# Nanobody substitutions against a Clostridiales YlbF family regulator

The target is a YlbF family regulator from a Clostridiales bacterium, possibly a single domain of it.

Target sequence: MEIMQAAEQLGRAIKESELYRRFESAKSAYENDQTLMGYLGEYQADKKTLERAGQMEEVDTHLVDTLNERIDELYKLVTENPVYIEYVGAQEAVNRLMEEVNIKITHTITGRMPCSHGCADCASCHHEHE

Starting nanobody (numbered sequentially, not by an antibody scheme): QVQLQESGGGLVQAGGSLRLSCAASGHIVKPFIYGWFRQAPGKEREFVGAINWREGRTSYADSVKDRFTISRDNAKNTVYLEMNNLKPEDTAVYYCAAPSNFIIFYSDPDEYEYWGQGTQVTVSS

Predicted complex (target, then binder):
């Protein structure tokens, strides 16, 4: 099997995996959540207002404080939302899969396994004479 | 609008320690996240770690976990990267970065809009 053909087959296997399908589903749920999109839109508007206010010669400190309090609230509303949490978690799972794939490829090429890969005796995990 | 300036880089012996600083200024909206990245010659930028400014929660690349610590000083608007047990493979230009929006993927440099100019860390064997 040619190297590029193997790479393409690997890419298809990843794309069809349950982990990647979870990520695609979570991404779609995130992008279509009108509550979250509303919070993100408000955050952008408030940030823009703050940036303009900070450029004025006389800064309205009451406005700045009020908007920063709202921005802190929006941050919590977004980051505590289950749809956001699942999207982040699903991406982290895909990232971990990609790292495991890289480790498998490296081990197949060199015969070596990193010590952090759950080996009980780190010295015996390195197959340096292979 | 956000300006970031790293400092504290230098030459250090393997096994040594170094503390980098990232001073943030020019913002009226404080970023929620600061990230540390590094770039060795001939390599792509690599995620090192990130801190959620408001919660203090940190995340690290596996290669530096347990050796590097990110912290913050609210009064100085400064993020720190404390690097212990340094190895020659840690040699790189270290960058601090901040996003302009909420970010999903802390390790993705494309989510970060603002970057410092970098500070060189060289670890000799």
């Amino acid at each position: 099997m040619e190297i590029m053909q193997a790479a393409e087959q690997l890419g298809r296997a990843i794309k069809e995996s349950e982990l990647y399908r979870r990520f695609e589903s979570a991404k779609s749920a995130y992008e279509n959540d009108q509550t979250l999109m509303g919070y993100l839109g408000e955050y952008q508007a408030d940030k823009k207002t703050l940036e303009r206010a900070g450029q004025m010669e006389e800064v309205d400190t009451h406005l700045v404080d009020t908007l920063n309090e709202r921005i802190d609230e929006l941050y919590k509303l977004v980051t505590e939302n289950p749809v956001y949490i699942e999207y982040v978690g699903a991406q982290e799972a895909v990232n971990r899969l990609m790292e495991e794939v890289n480790i498998k490829i490296t081990h197949t090429i060199t015969g070596r396994m990193p010590c952090s890969h759950g080996c009980a005796d780190c010295a015996s995990c390195h197959h340096e004479h292979e | 609008q956000v300006q970031l300036q790293e400092s504290g880089g230098g030459l250090v012996q393997a096994g040594g320690s170094l503390r980098l600083s990232c001073a943030a200024s020019g913002h009226i909206v404080k970023p929620f996240i600061y990230g540390w990245f590094r770039q060795a010659p001939g390599k792509e930028r690599e995620f090192v770690g990130a801190i959620n400014w408001r919660e203090g929660r940190t995340s690290y690349a596996d290669s530096v976990k347990d050796r590097f610590t990110i912290s913050r000083d609210n009064a100085k608007n400064t993020v720190y990267l404390e690097m212990n047990n340094l190895k020659p493979e840690d040699t790189a230009v270290y960058y601090c970065a901040a996003p302009s929006n909420f970010i999903i993927f802390y390790s993705d440099p494309d989510e970060y809009e603002y970057w410092g100019q970098g500070t060189q860390v060289t670890v000799s064997s």

All structures and binding effects here are computed predictions, not experimental findings.

## CDR2 and the middle of CDR3

Introducing p.Asn52Thr into the binder greatly raises its predicted affinity, and this mutant becomes the baseline. Asn52, in CDR2, hydrogen-bonds to target Tyr75, whereas threonine only grazes it. Binder Glu55 and the Arg54 backbone now bond to that tyrosine, which suggests that threonine lets the loop settle better around it.

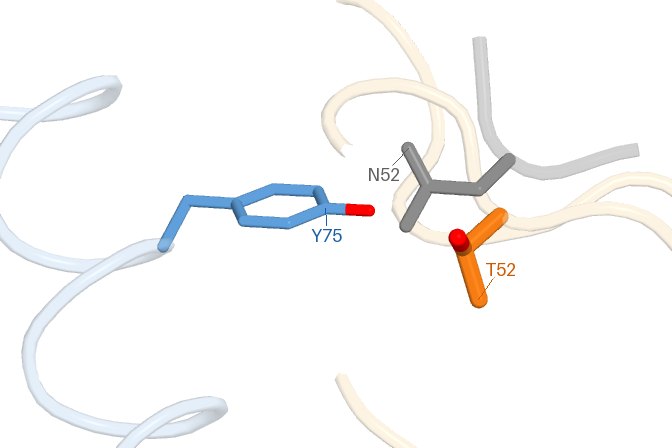
The p.Asn52Thr site beside target Tyr75, with the old side chain gray, the new one orange and target residues blue. Dashes in these pictures mark polar contacts in a single prediction; the discussion ignores those that don't recur across predictions.

With p.Phe102Tyr + p.Phe105Gln, predicted binding weakens sharply. In CDR3, Phe102 lies among target Leu40, Tyr43, Tyr75, Val78 and Thr79, and Phe105 rests on target Tyr87 and Gln91. The mutant cannot be placed reliably on the target. A hydroxyl may suit the largely nonpolar pocket poorly, but either substitution could be responsible.

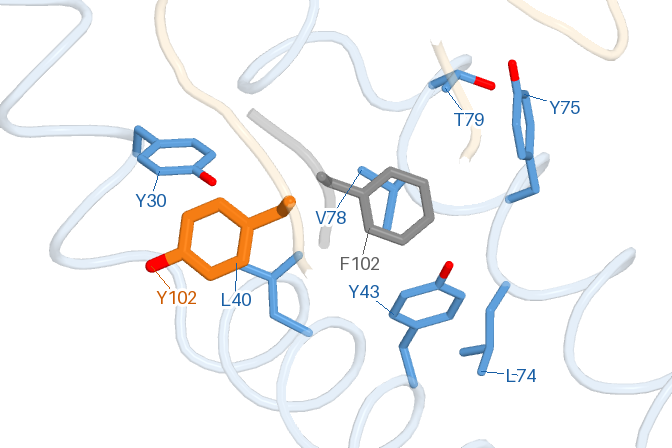
The p.Phe102Tyr site, overlaid on the baseline pose, among target Leu40, Tyr43, Tyr75 and Val78.

The p.Ile104Leu + p.Tyr106Pro mutant should bind far less avidly than the baseline. Leu104 keeps isoleucine's contacts with target Tyr30, Tyr84 and Tyr87 but loses Val88. Pro106 gives up tyrosine's hydrogen bond to target Tyr84 and its packing on Val88, and may also distort CDR3.

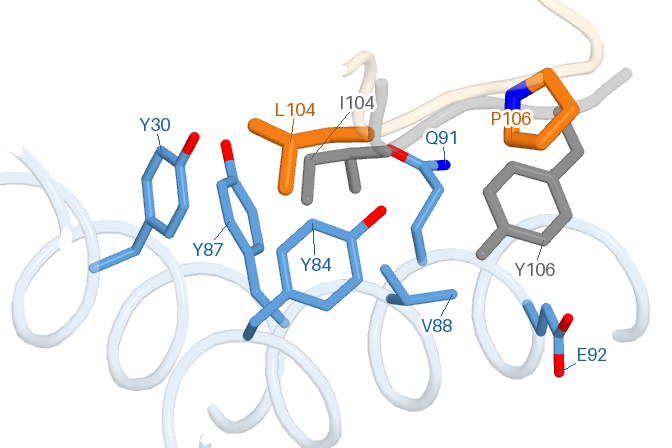
The p.Ile104Leu + p.Tyr106Pro sites near target Tyr30, Tyr84, Tyr87 and Val88.

With p.Thr52Pro + p.Phe102Thr in place, modelled binding falls. Pro52, like threonine, scarcely reaches target Tyr75. Thr102 touches only target Leu40 and Tyr84, and the binder shifts position. Threonine is probably too small to fill the space the phenyl ring occupies, although proline may contribute.

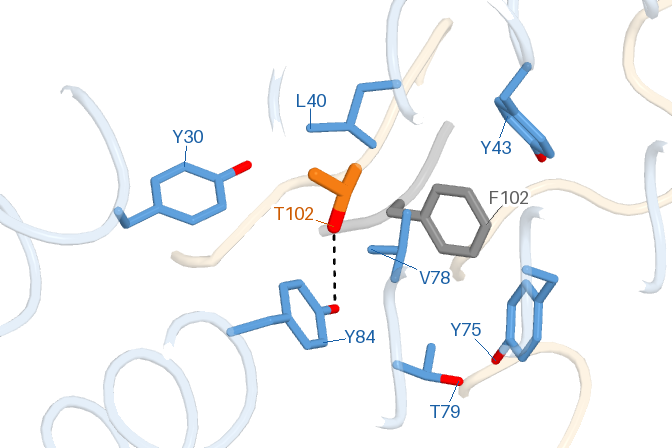
The p.Phe102Thr site among target Leu40, Tyr43, Tyr75 and Tyr84.

## CDR1 and the base of CDR3

For p.Phe32Met + p.Pro99Ala, the computed verdict is a gain, and both substitutions enter the baseline. In CDR1, Phe32 contacts target Tyr75 and Thr79, while flexible methionine lies against Tyr43 and Tyr75. Neither residue at binder position 99 makes a lasting contact, but neighboring Ser100 and Asn101 gain hydrogen bonds to target Tyr43, Gln44 and Lys47. Removing proline may free this stretch of CDR3.

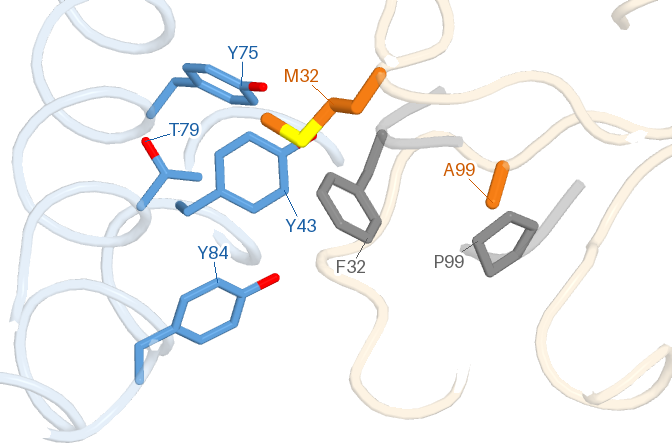
The p.Phe32Met + p.Pro99Ala sites with target Tyr43, Tyr75 and Thr79.

Introducing p.Ile28Leu + p.Val29Lys greatly lowers predicted affinity. In the baseline CDR1, Ile28 covers target Leu50, Gly54 and Val64, and Val29 sits against Lys47 and Leu50. Leu28 retains only Leu50, and Lys29 finds no stable partner, perhaps because its charge is unwelcome near target Lys47.

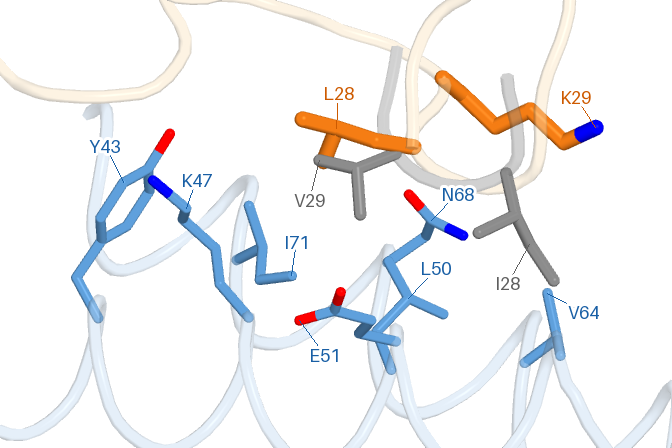
The p.Ile28Leu + p.Val29Lys sites near target Lys47, Leu50 and Val64.

With p.Ile28Leu + p.Val29Phe, binding is expected to weaken. Leu28 now keeps isoleucine's contacts and adds target Ala53, while Phe29 extends to target Tyr43. However, the binder moves, and its Asn101 loses hydrogen bonds to target Gln44 and Lys47. The bulky ring may gain local packing at the expense of the CDR3 fit.

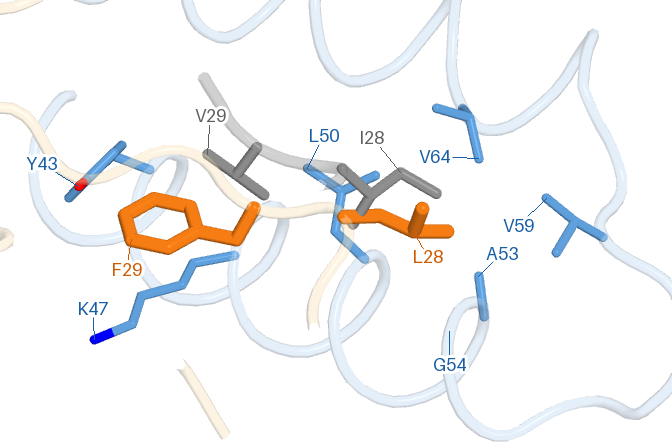
The p.Ile28Leu + p.Val29Phe sites near target Tyr43, Lys47, Leu50 and Ala53.

The p.Val29Arg mutant should bind less avidly than the baseline. Arginine leaves target Lys47, packs against Leu50 and Ile71, hydrogen-bonds to Asn68 and forms a salt bridge with Asp72. These added contacts do not explain the loss, though ordering a long, charged side chain may cost more than it returns.

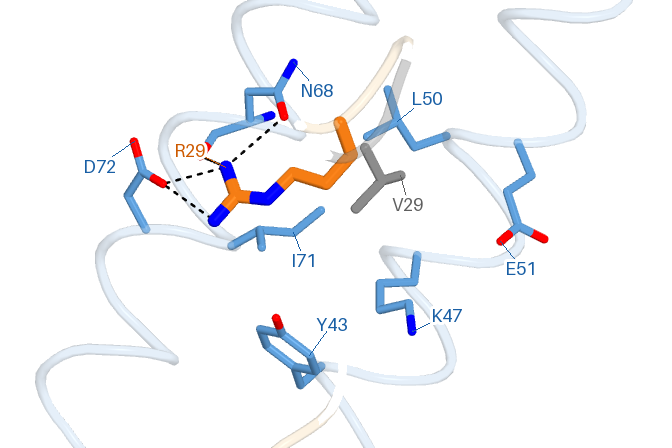
The p.Val29Arg site with target Lys47, Leu50, Asn68, Ile71 and Asp72.

## The CDR2 edge and CDR3 flanks

With p.Glu55Lys + p.Tyr106Phe in place, predicted binding stays about level, and neither is kept. Lys55 still leans on target Tyr75 but lacks glutamate's hydrogen bond. Tyr106 only brushes target Tyr84 and Val88 in this baseline, and phenylalanine brushes Val88. Neither the carboxylate nor the hydroxyl appears essential.

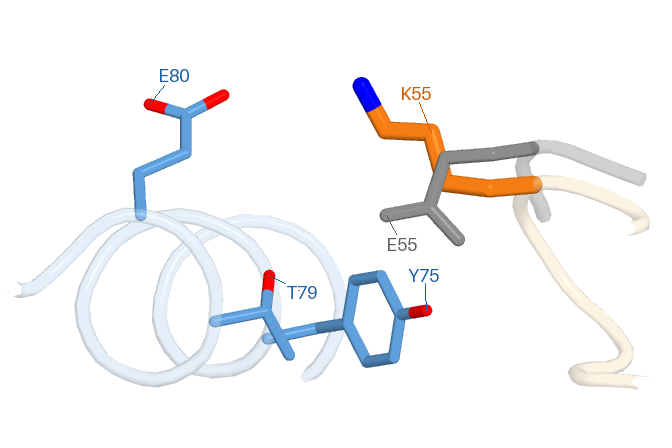
The p.Glu55Lys site beside target Tyr75.

The computed verdict on p.Ile103Val + p.Phe105Asn is a gain, making this mutant the baseline. Val103 preserves isoleucine's backbone hydrogen bond to target Tyr84. Phe105 lies against target Gln91 and Asn95, while asparagine keeps the Gln91 contact and hydrogen-bonds to Asn95. An amide plausibly suits this polar surface better than a ring, though its effect is not isolated.

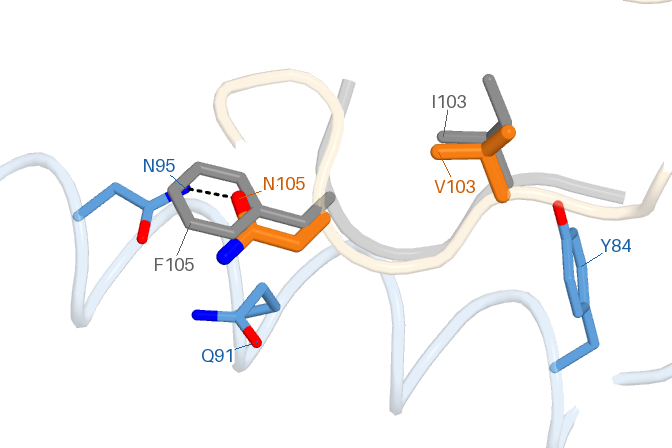
The p.Ile103Val + p.Phe105Asn sites with target Tyr84, Gln91 and Asn95.

Introducing p.Ser100Trp + p.Tyr114Lys leaves predicted affinity about the same, and the baseline stands. Trp100 keeps the backbone bond to target Tyr43 but loses serine's bond to Lys47. Binder position 114 has no persistent contact either way. Binder Glu113 loses its salt bridge to target Lys47, possibly offset by binder Asp62 no longer lying near target Glu99 and Glu100.

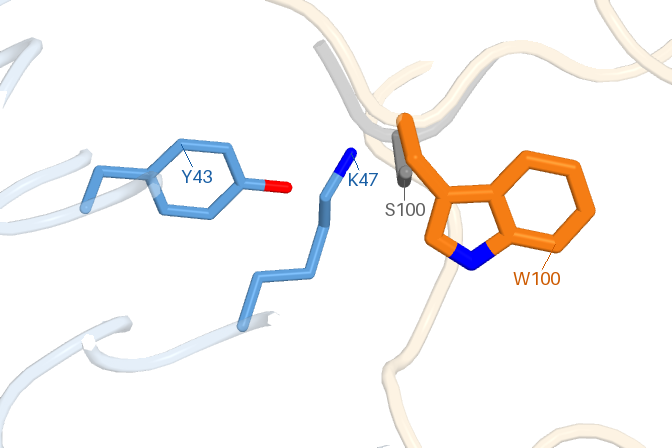
The p.Ser100Trp site beside target Tyr43 and Lys47.

With p.Met32Leu + p.Ser107Arg, modelled binding improves, and both are carried forward. Leu32 keeps methionine's contact with target Tyr75 but drops Tyr43. Ser107 hydrogen-bonds to target Asn95, whereas arginine lies along it and forms salt bridges with Glu92 and Glu99. These acidic partners probably outweigh repulsion from target Arg96, although leucine may also help.

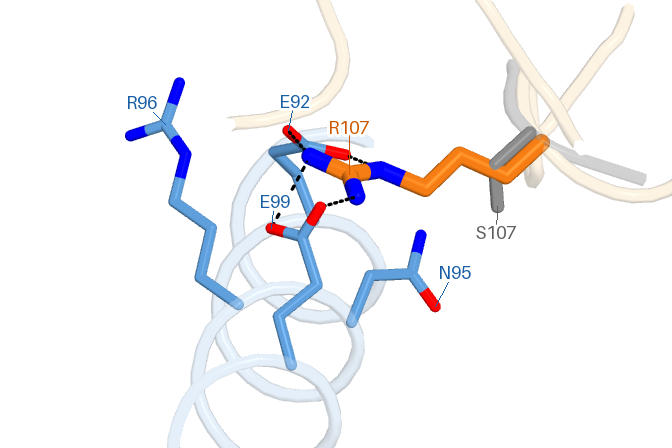
The p.Ser107Arg site among target Glu92, Asn95, Arg96 and Glu99.

## Packing in CDR1 and CDR3

The p.Val29Ile + p.Asn105Val mutant should bind far less avidly than the baseline. Ile29 touches the same target residues as valine: Lys47, Leu50 and Glu51. Val105 stays against target Gln91 but cannot hydrogen-bond to Asn95, and binder Tyr106 leaves target Val88. These changes only partly explain so large a drop.

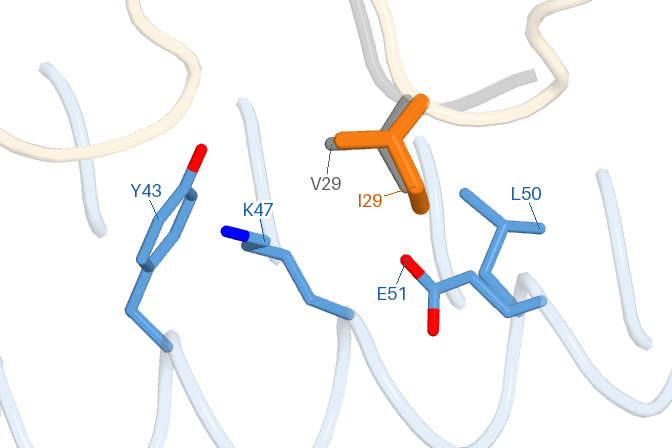
The p.Val29Ile site beside target Lys47, Leu50 and Glu51.

With p.Phe102Leu + p.Val103Met in place, predicted binding falls steeply. Leu102 keeps much of the pocket but loses packing against target Thr79 and Tyr84, bonding to the latter through its backbone instead. Met103 loses valine's backbone bond and occupies target Tyr30, Tyr84 and Tyr87, which binder Ile104 vacates. Methionine appears to displace its neighbor from a well-fitted site.

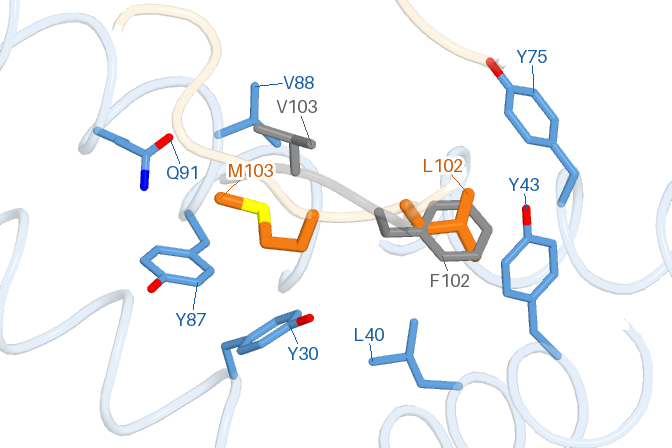
The p.Phe102Leu + p.Val103Met sites among target Tyr30, Leu40, Tyr43, Tyr75 and Tyr87.

For p.Ile28Thr, the computed verdict is neutral, and isoleucine stays. Threonine keeps the contact with target Leu50 and adds Gly54, suggesting that this position tolerates a smaller, more polar side chain.

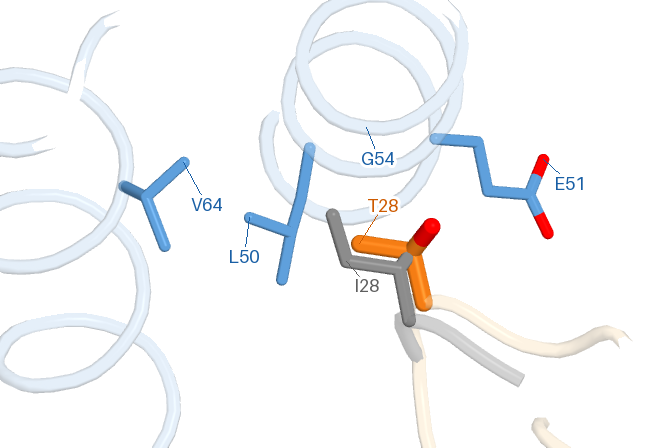
The p.Ile28Thr site near target Leu50 and Gly54.

## The whole interface

The best design carries p.Phe32Leu + p.Asn52Thr + p.Pro99Ala + p.Ile103Val + p.Phe105Asn + p.Ser107Arg. It has a confidently modelled interface and is predicted to bind far better than the starting nanobody.

Final sequence: QVQLQESGGGLVQAGGSLRLSCAASGHIVKPLIYGWFRQAPGKEREFVGAITWREGRTSYADSVKDRFTISRDNAKNTVYLEMNNLKPEDTAVYYCAAASNFVINYRDPDEYEYWGQGTQVTVSS

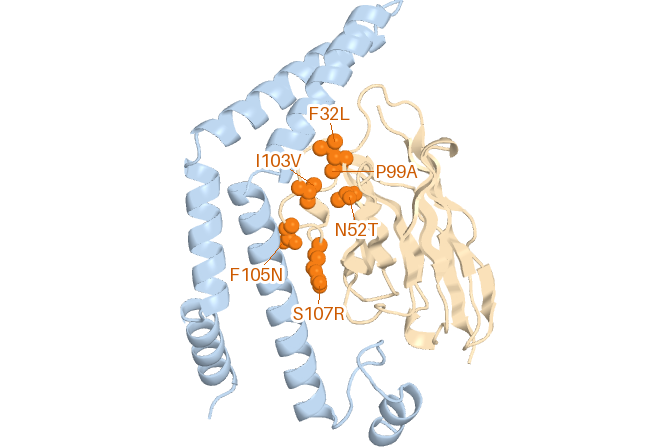
The final complex, with the target pale blue, the binder pale orange and side chains that differ from the start as orange spheres.

The predictions favor a nonpolar CDR3 core, with Phe102 between target Leu40, Tyr43, Tyr75 and Val78, and Ile104 against target Tyr30, Tyr84 and Tyr87. A compact residue at binder position 103 keeps its backbone bonded to target Tyr84. Beside this core, they favor polar partners: Asn105 for target Asn95, and Arg107 for target Glu92 and Glu99.

Elsewhere in the binder, the favored residues are Val29 against target Lys47 and Leu50, Ala99 at the base of CDR3, and Leu32 and Thr52 near target Tyr75. Binder positions 28, 55, 100 and 114 appear more tolerant.

The models argue against large or positively charged residues at binder position 29, replacing Phe102, methionine at 103, valine at 105 and proline at 106. Of these warnings, only arginine at 29 is tested alone, so the rest are inferences from paired substitutions.